The target was CS7.4 from Roseomonas.

Target sequence: MERLTGRVIWYQPAKSYGFIQADDGGPDVMVHVTALRAAGLEGLEKGQRLSFAVEDRGGRRGAVAIRVAEGGAER

Starting nanobody (VHH), numbered sequentially along the chain: EVQLVESGGGLVQPGGSLRLSCAASGRAASAKVLAWYRQAPGKGRELVAGIVRDDWIIYADSVKGRFTISRDNAKNTLYLQMNSLRPEDTAVYYCVAIFIERPPDDPDWYGITSYWGQGTLVTVSS

Here is the predicted structure of the unmutated complex.
Amino acid sequence: MERLTGRVIWYQPAKSYGFIQADDGGPDVMVHVTALRAAGLEGLEKGQRLSFAVEDRGGRRGAVAIRVAEGGAER
Amino acid sequence: EVQLVESGGGLVQPGGSLRLSCAASGRAASAKVLAWYRQAPGKGRELVAGIVRDDWIIYADSVKGRFTISRDNAKNTLYLQMNSLRPEDTAVYYCVAIFIERPPDDPDWYGITSYWGQGTLVTVSS
Repeated sequence: MERLTGRVIWYQPAKSYGFIQADDGGPDVMVHVTALRAAGLEGLEKGQRLSFAVEDRGGRRGAVAIRVAEGGAER
Repeated sequence: EVQLVESGGGLVQPGGSLRLSCAASGRAASAKVLAWYRQAPGKGRELVAGIVRDDWIIYADSVKGRFTISRDNAKNTLYLQMNSLRPEDTAVYYCVAIFIERPPDDPDWYGITSYWGQGTLVTVSS
């Protein structure tokens, strides 16, 4: 399972999901609240940095194994 | 089963406007997210605007206040009104339909499938 890093584009608790912009320039990746709970997270904030794996099950792609990446200084 | 056809791109001067249309057919009307993405030369694809179920609308910060996404459900058509265009808005714009799917044997796993149109080029140049 390939691991990526990225930033939260948006996450809406009322919708139970959001999207991450992957740093490698690839497609945006959905993150669902079930994957957040599995990682011990209650929610996400716009711009938050994450590391995650992308799981593909029969052409369906979703973020799993989510960890909060340490926020970098601007440099 | 899902077809998306963009139109309305072209060459426009800075400060100008364009309206993009996306004719959606097949099961595209039941997508959970209908969105516009764009890809500038040498860059990745990025979200521009999206409509999520229950009419929640998202804009990229770079276009907020200048672009308006809308949908005509009777015609299954997604629109992007682009005002106050800038050279950095130059890109191929794609209409995207996103389905959130859950396999029948794992109710705790959610993923997406997405369908992309072939894109329409917008060039903003003086």

All complexes described here were modeled, and the binding outcomes drawn from them were predictions rather than measurements.

Step 1 made the replacement W109Q in CDR3, and the variant was predicted to bind far worse. The binder's Trp109 had hydrogen-bonded to target Glu55 and rested against Glu55, Arg57 and Arg60. Glutamine can form hydrogen bonds but has no broad ring to lay against those long side chains, which may explain the loss. The variant could not be placed reliably on the target, and the starting design remained the reference.

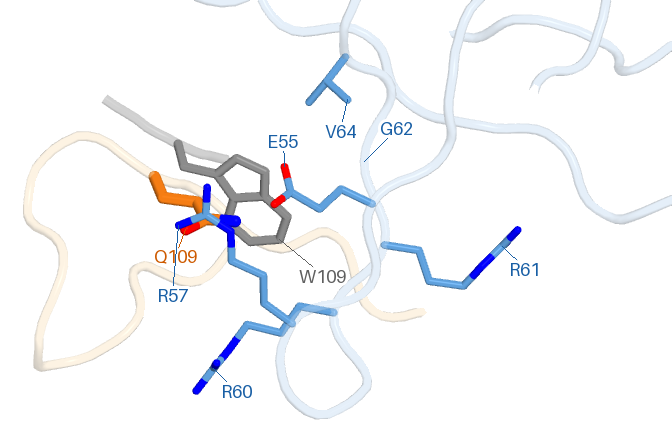
W109Q overlaid on the reference pose near target Glu55, Arg57 and Arg60, with the old side chain gray, the new one orange and target residues blue. Here and below, any dashes link polar atoms that lie close in one sampled model; a bond that most other predictions lack is treated as absent in the text.

Step 2 combined W56T, D108Y and G111Q, which were predicted to diminish binding sharply. In the reference, Trp56 of CDR2 lay against target Trp10 and Gln12. In CDR3, Asp108 made a backbone hydrogen bond with target Thr34, and Gly111 grazed target Met30, Arg61 and Gly62. Losing a ring or crowding the glycine site could have hurt, but no dependable pose emerged and the effects could not be separated.

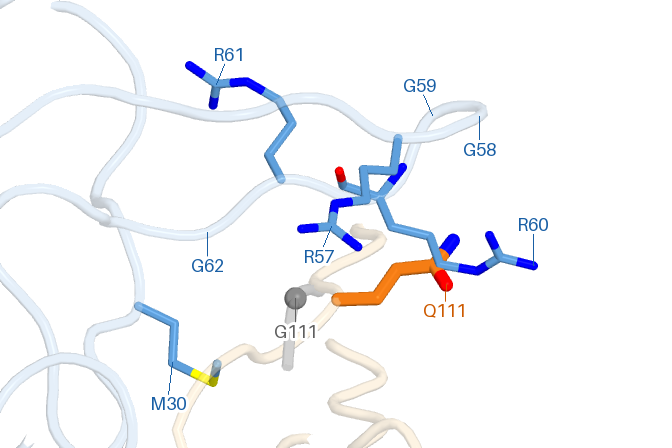
G111Q overlaid on the reference pose, with target Met30, Arg61 and Gly62.

With W56R, I98W and Y110P, step 3 was predicted to bind worse. Besides altering Trp56, it changed two CDR3 residues: Ile98, which had met target Phe19, and Tyr110, which had covered target His32 and Thr34. The variant's placement was too uncertain to reveal new contacts or to implicate any one replacement.

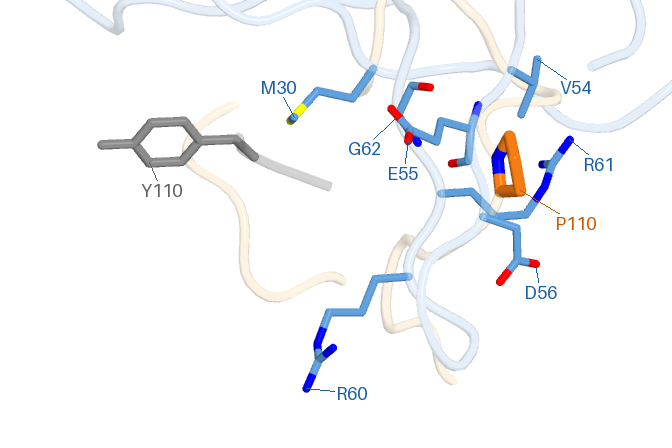
Y110P overlaid on the reference pose, with target Met30, Glu55, Arg60 and Arg61.

Step 4 introduced P103D in CDR3 and was predicted to boost binding greatly. Pro103 had only brushed target Arg57, whereas aspartate settled against it and formed a salt bridge. An added negative charge plausibly suited this arginine-rich patch. Elsewhere, binder Val52 gained contact with target Tyr17, while Ile100 lost target Met30, Tyr110 lost target Thr34, and Glu101 lost its salt bridge to target Arg60. This variant became the reference.

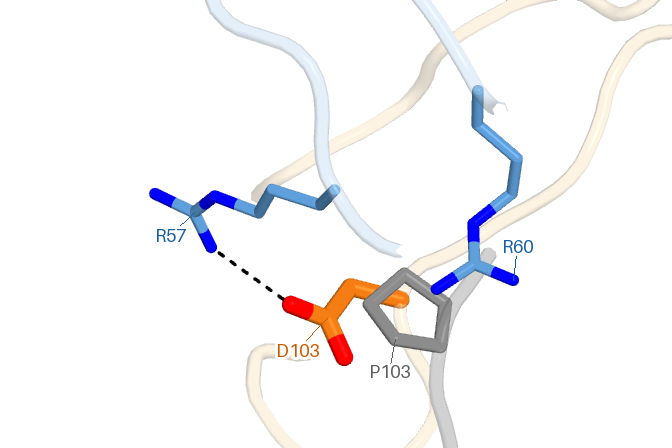
P103D beside target Arg57 and Arg60.

Step 5 applied W109Q to the new reference, giving a design predicted to bind much worse. Here the tryptophan had touched target Arg61 as well as Glu55, Arg57 and Arg60, and the glutamine variant again lacked a trustworthy pose. The salt bridge from binder Asp103 apparently could not make up for the missing ring, so Trp109 stayed.

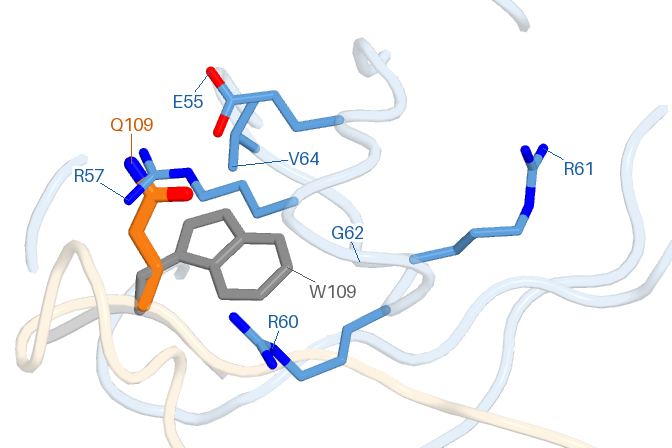
W109Q superimposed on the reference pose among target Glu55, Arg57, Arg60 and Arg61.

In step 6, V52E in CDR2 left predicted binding about the same. Valine had sat against target Trp10, Lys15 and Tyr17. Glutamate kept the latter two, adding a salt bridge to Lys15 and a hydrogen bond to Tyr17, but gave up Trp10. The polar gains may have been offset by that loss and by the cost of stripping water from a charged group. The replacement was not kept.

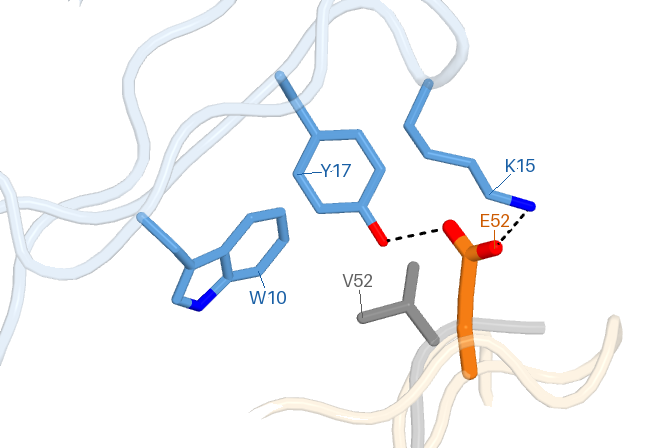
V52E with target Trp10, Lys15 and Tyr17.

Step 7 brought together V33M, I112F and T113L and was predicted to bind far worse. In CDR1, Met33 reached target Phe19, where valine had skimmed Tyr17. In CDR3, Phe112 kept the main-chain hydrogen bond to target Arg61, but its side chain met Val29, Met30 and Arg61 in place of isoleucine's Phe19 and Met30. Binder Leu113 added target Gly59 to the existing Arg60 contact. These contacts did not explain the drop, although the larger side chains may have fitted awkwardly. None was carried forward.

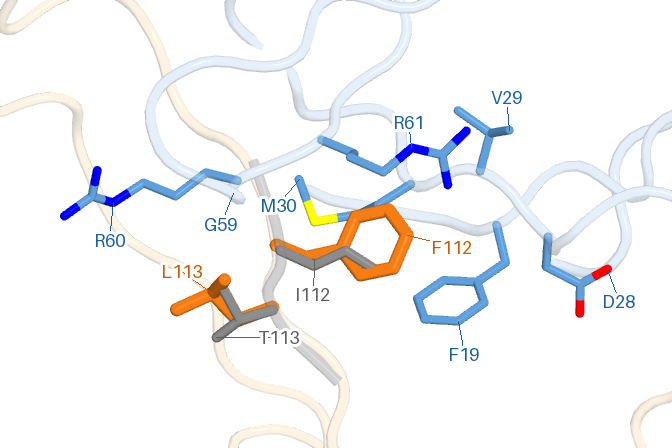
I112F and T113L near target Phe19, Val29, Met30, Gly59, Arg60 and Arg61.

D108E, in step 8, made little difference to predicted binding. Glutamate made the same backbone hydrogen bond with target Thr34 as aspartate had, suggesting that the length of this acidic side chain mattered little. The reference kept Asp108.

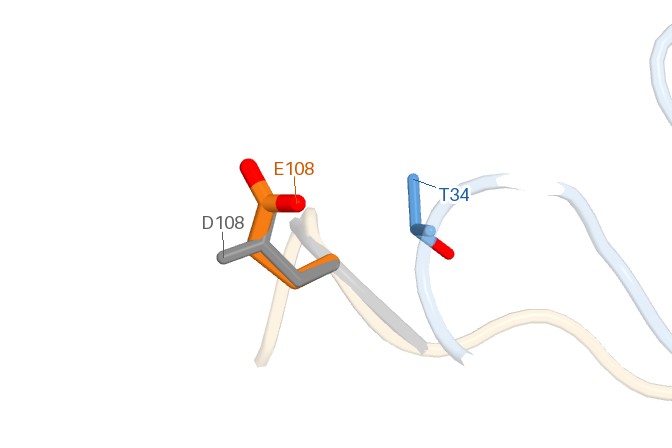
D108E next to target Thr34.

Step 9 tried I112A, and the design was predicted to bind better. Alanine lost isoleucine's contact with target Phe19 but preserved the Met30 contact and the main-chain hydrogen bond to Arg61. Binder Ile100 regained target Met30, and Val33 met target Trp10. Meanwhile, binder Glu101 and Thr113 eased away from target Arg60, and Asp103 lay less closely against target Arg57. A small side chain may have let the loop seat more comfortably. I112A joined P103D in the reference.

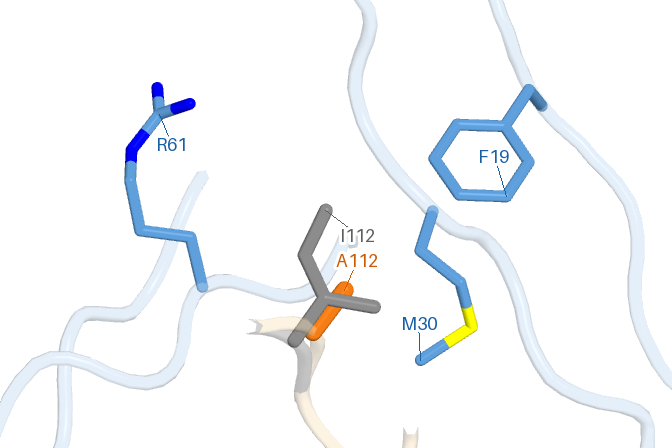
I112A with target Phe19, Met30 and Arg61.

Together, V52L, W109N and A112Y in step 10 were predicted to diminish binding severely. Leu52 held target Trp10 and Lys15 but lost Tyr17. Asn109 kept a hydrogen bond to target Glu55 with none of tryptophan's packing. Tyr112 spread over target Phe19, Val29, Met30 and Arg61, adding hydrogen bonds to Arg61 and the Asp28 backbone. Both the missing ring at 109 and the bulk at 112 fitted earlier losses, though neither was isolated here. The reference stood.

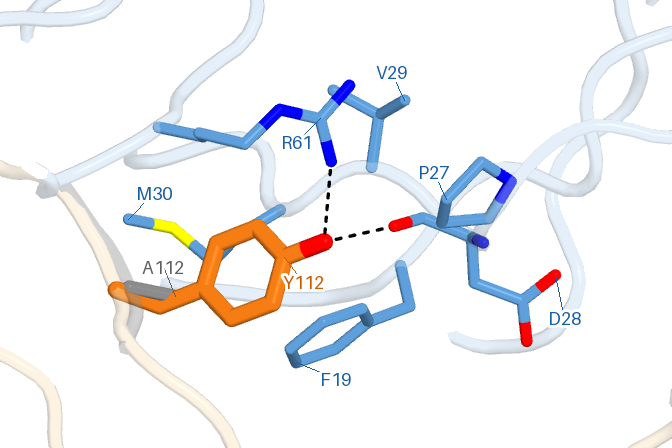
A112Y among target Phe19, Asp28, Val29, Met30 and Arg61.

Step 11, W56F, was predicted to bind about as well as the reference. Phenylalanine lay against target Trp10 and Gln12 just as tryptophan had, so a smaller aromatic ring seemed sufficient at this CDR2 site. The reference did not change.

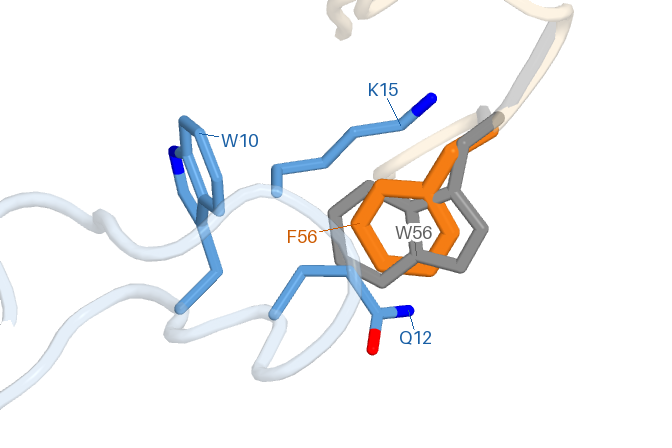
W56F beside target Trp10, Gln12 and Lys15.

Step 12 combined I58T, D106Q and A112S, with essentially no change in predicted binding. In CDR2, Thr58 retained isoleucine's contact with target Trp10. In CDR3, Gln106 turned a salt bridge with target Arg57 into a hydrogen bond, and Ser112 matched alanine's contacts with target Met30 and Arg61. Binder Asp103 drew closer to target Arg57 and added a salt bridge to Arg60, perhaps compensating, while binder Tyr59 gained a backbone hydrogen bond with target Lys46. The set was tolerated but not adopted.

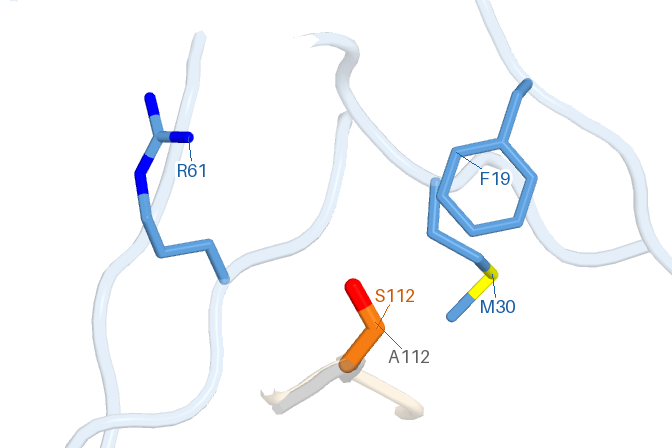
A112S with target Phe19, Met30 and Arg61.

For W56F, I98F and R102P in step 13, predicted binding stayed roughly level. Phe56 still met target Trp10 and Gln12, and Phe98 took over isoleucine's contact with target Phe19. The binder's Arg102 had no consistent partner, and proline there only grazed target Arg60. The main contacts survived, which probably explained the neutral result, and the reference was retained.

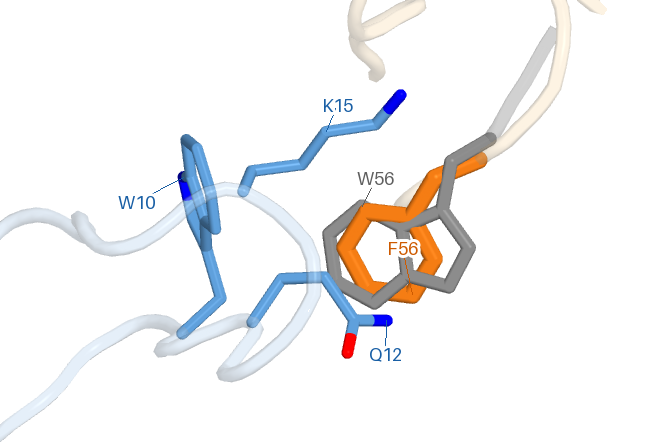
W56F near target Trp10, Gln12 and Lys15.

Step 14 tested Y110P alone, which was predicted to diminish binding. Tyrosine had spanned target His32 and Thr34, but proline reached only His32. Its shorter reach, or the constraint it places on a loop backbone, likely outweighed a new contact between binder Trp109 and target Arg61. Tyr110 stayed.

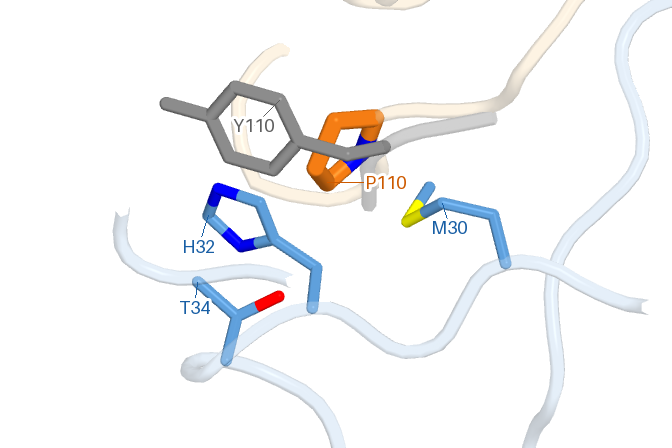
Y110P with target Met30, His32 and Thr34.

The V52W variant of step 15 was predicted to bind worse. Tryptophan remained against target Trp10 and Lys15 and exchanged valine's packing against Tyr17 for a hydrogen bond. However, binder Val33 lost target Trp10, and Arg53 lost its backbone hydrogen bond with target Lys15. The large ring may have displaced its neighbors, and the reference kept valine.

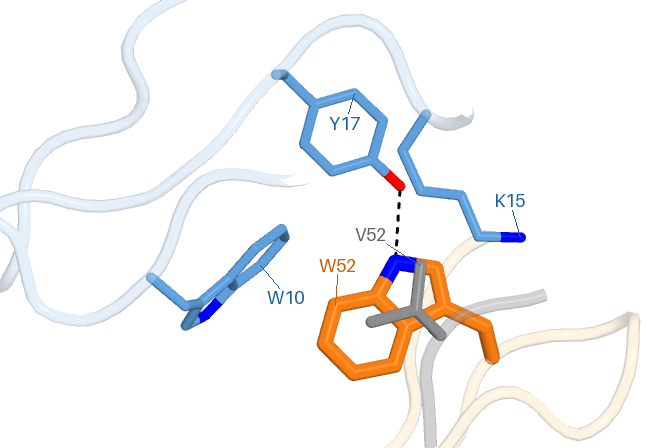
V52W among target Trp10, Lys15 and Tyr17.

Step 16 made K32D in CDR1 with R53G and W56F in CDR2, a combination predicted to boost binding. Asp32, like lysine before it, only skimmed target Tyr17. Gly53 lost the backbone hydrogen bond with target Lys15, whose salt bridge moved from binder Asp54 to Asp55. Phe56 kept target Gln12 but left Trp10, while binder Val33 gained target Tyr17 and Ile100 gained target Phe19. Since W56F alone had been neutral, the benefit probably involved one or both of the other replacements, perhaps through less positive charge near target Lys15 or a more flexible CDR2. All three entered the reference.

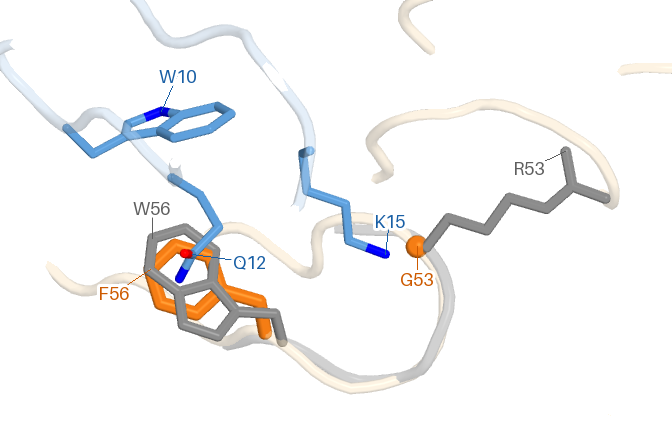
W56F and R53G with target Trp10, Gln12 and Lys15.

In step 17, T113Q had no appreciable effect on predicted binding. Threonine had lightly touched target Gly59 and Arg60, and glutamine extended that glancing contact to Gly58. Binder Ala112 also picked up target Phe19. Position 113 appeared to remain peripheral with either polar side chain, and threonine was kept.

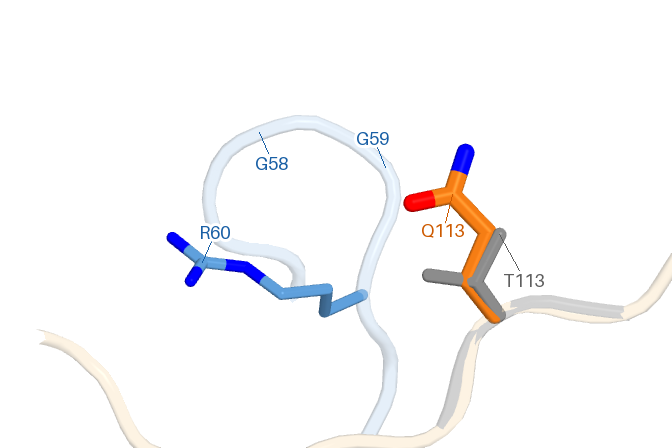
T113Q beside target Gly58, Gly59 and Arg60.

Step 18 introduced W109Y, and the variant was predicted to bind about as well as the reference. Tyrosine stayed against target Glu55 and Arg57, traded packing with Arg60 for Val64, and hydrogen-bonded to the backbones of Glu55, Arg60 and Gly62. Set beside the glutamine and asparagine variants, this suggested that the site needed an aromatic ring, with some freedom in how its hydrogen bonds were made. Trp109 remained in the reference.

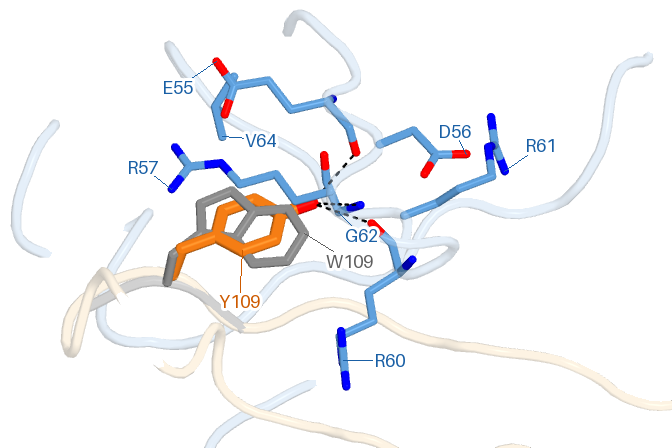
W109Y among target Glu55, Arg57, Arg60, Gly62 and Val64.

The best design of the series was that of step 16, carrying K32D, R53G, W56F, P103D and I112A. It was predicted to bind far better than the start, and its interface was modeled with confidence.

Final sequence: EVQLVESGGGLVQPGGSLRLSCAASGRAASADVLAWYRQAPGKGRELVAGIVGDDFIIYADSVKGRFTISRDNAKNTLYLQMNSLRPEDTAVYYCVAIFIERDPDDPDWYGATSYWGQGTLVTVSS

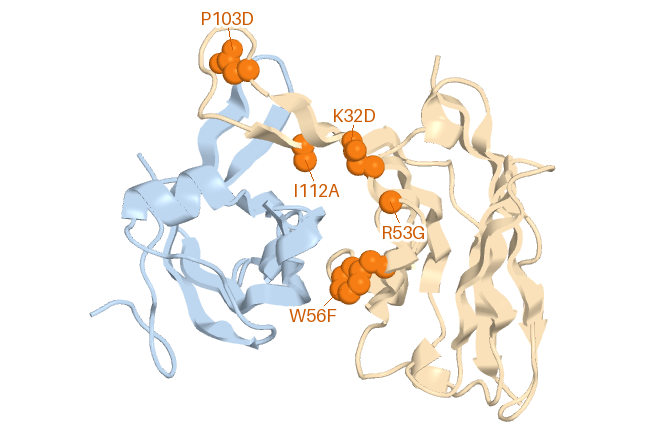
The whole final complex, with the target pale blue, the binder pale orange and the side chains that differ from the start as orange spheres.

Overall, the predictions favored a CDR3 that met the target's arginine-rich patch with an aromatic ring and negative charge. That meant tryptophan or tyrosine at binder position 109, against target Glu55 and Arg57, and aspartate at 103, paired with Arg57. Binder Asp106 shared that arginine, though glutamine was tolerated there in combination. The models also favored Tyr110 across target His32 and Thr34, and a small residue such as alanine at 112, beside target Met30 and bonded through its backbone to Arg61. Hydrophobic side chains at binder positions 98 and 100 covered target Phe19, with Ile100 also reaching Tyr17 and Met30.

Around target Trp10, Gln12, Lys15 and Tyr17, the favored binder had compact valines at 33 and 52, an aromatic ring at 56 and a CDR2 aspartate paired with the lysine. Asp32 and Gly53 were supported only as part of a group. Framework Tyr37 and Asp61 contacted target Asp28 and Lys46, respectively, but were never varied. The predictions argued against a nonaromatic amide at binder position 109, proline at 110 and tryptophan at 52 and, on the weaker evidence of combined replacements, against a bulky ring at 112.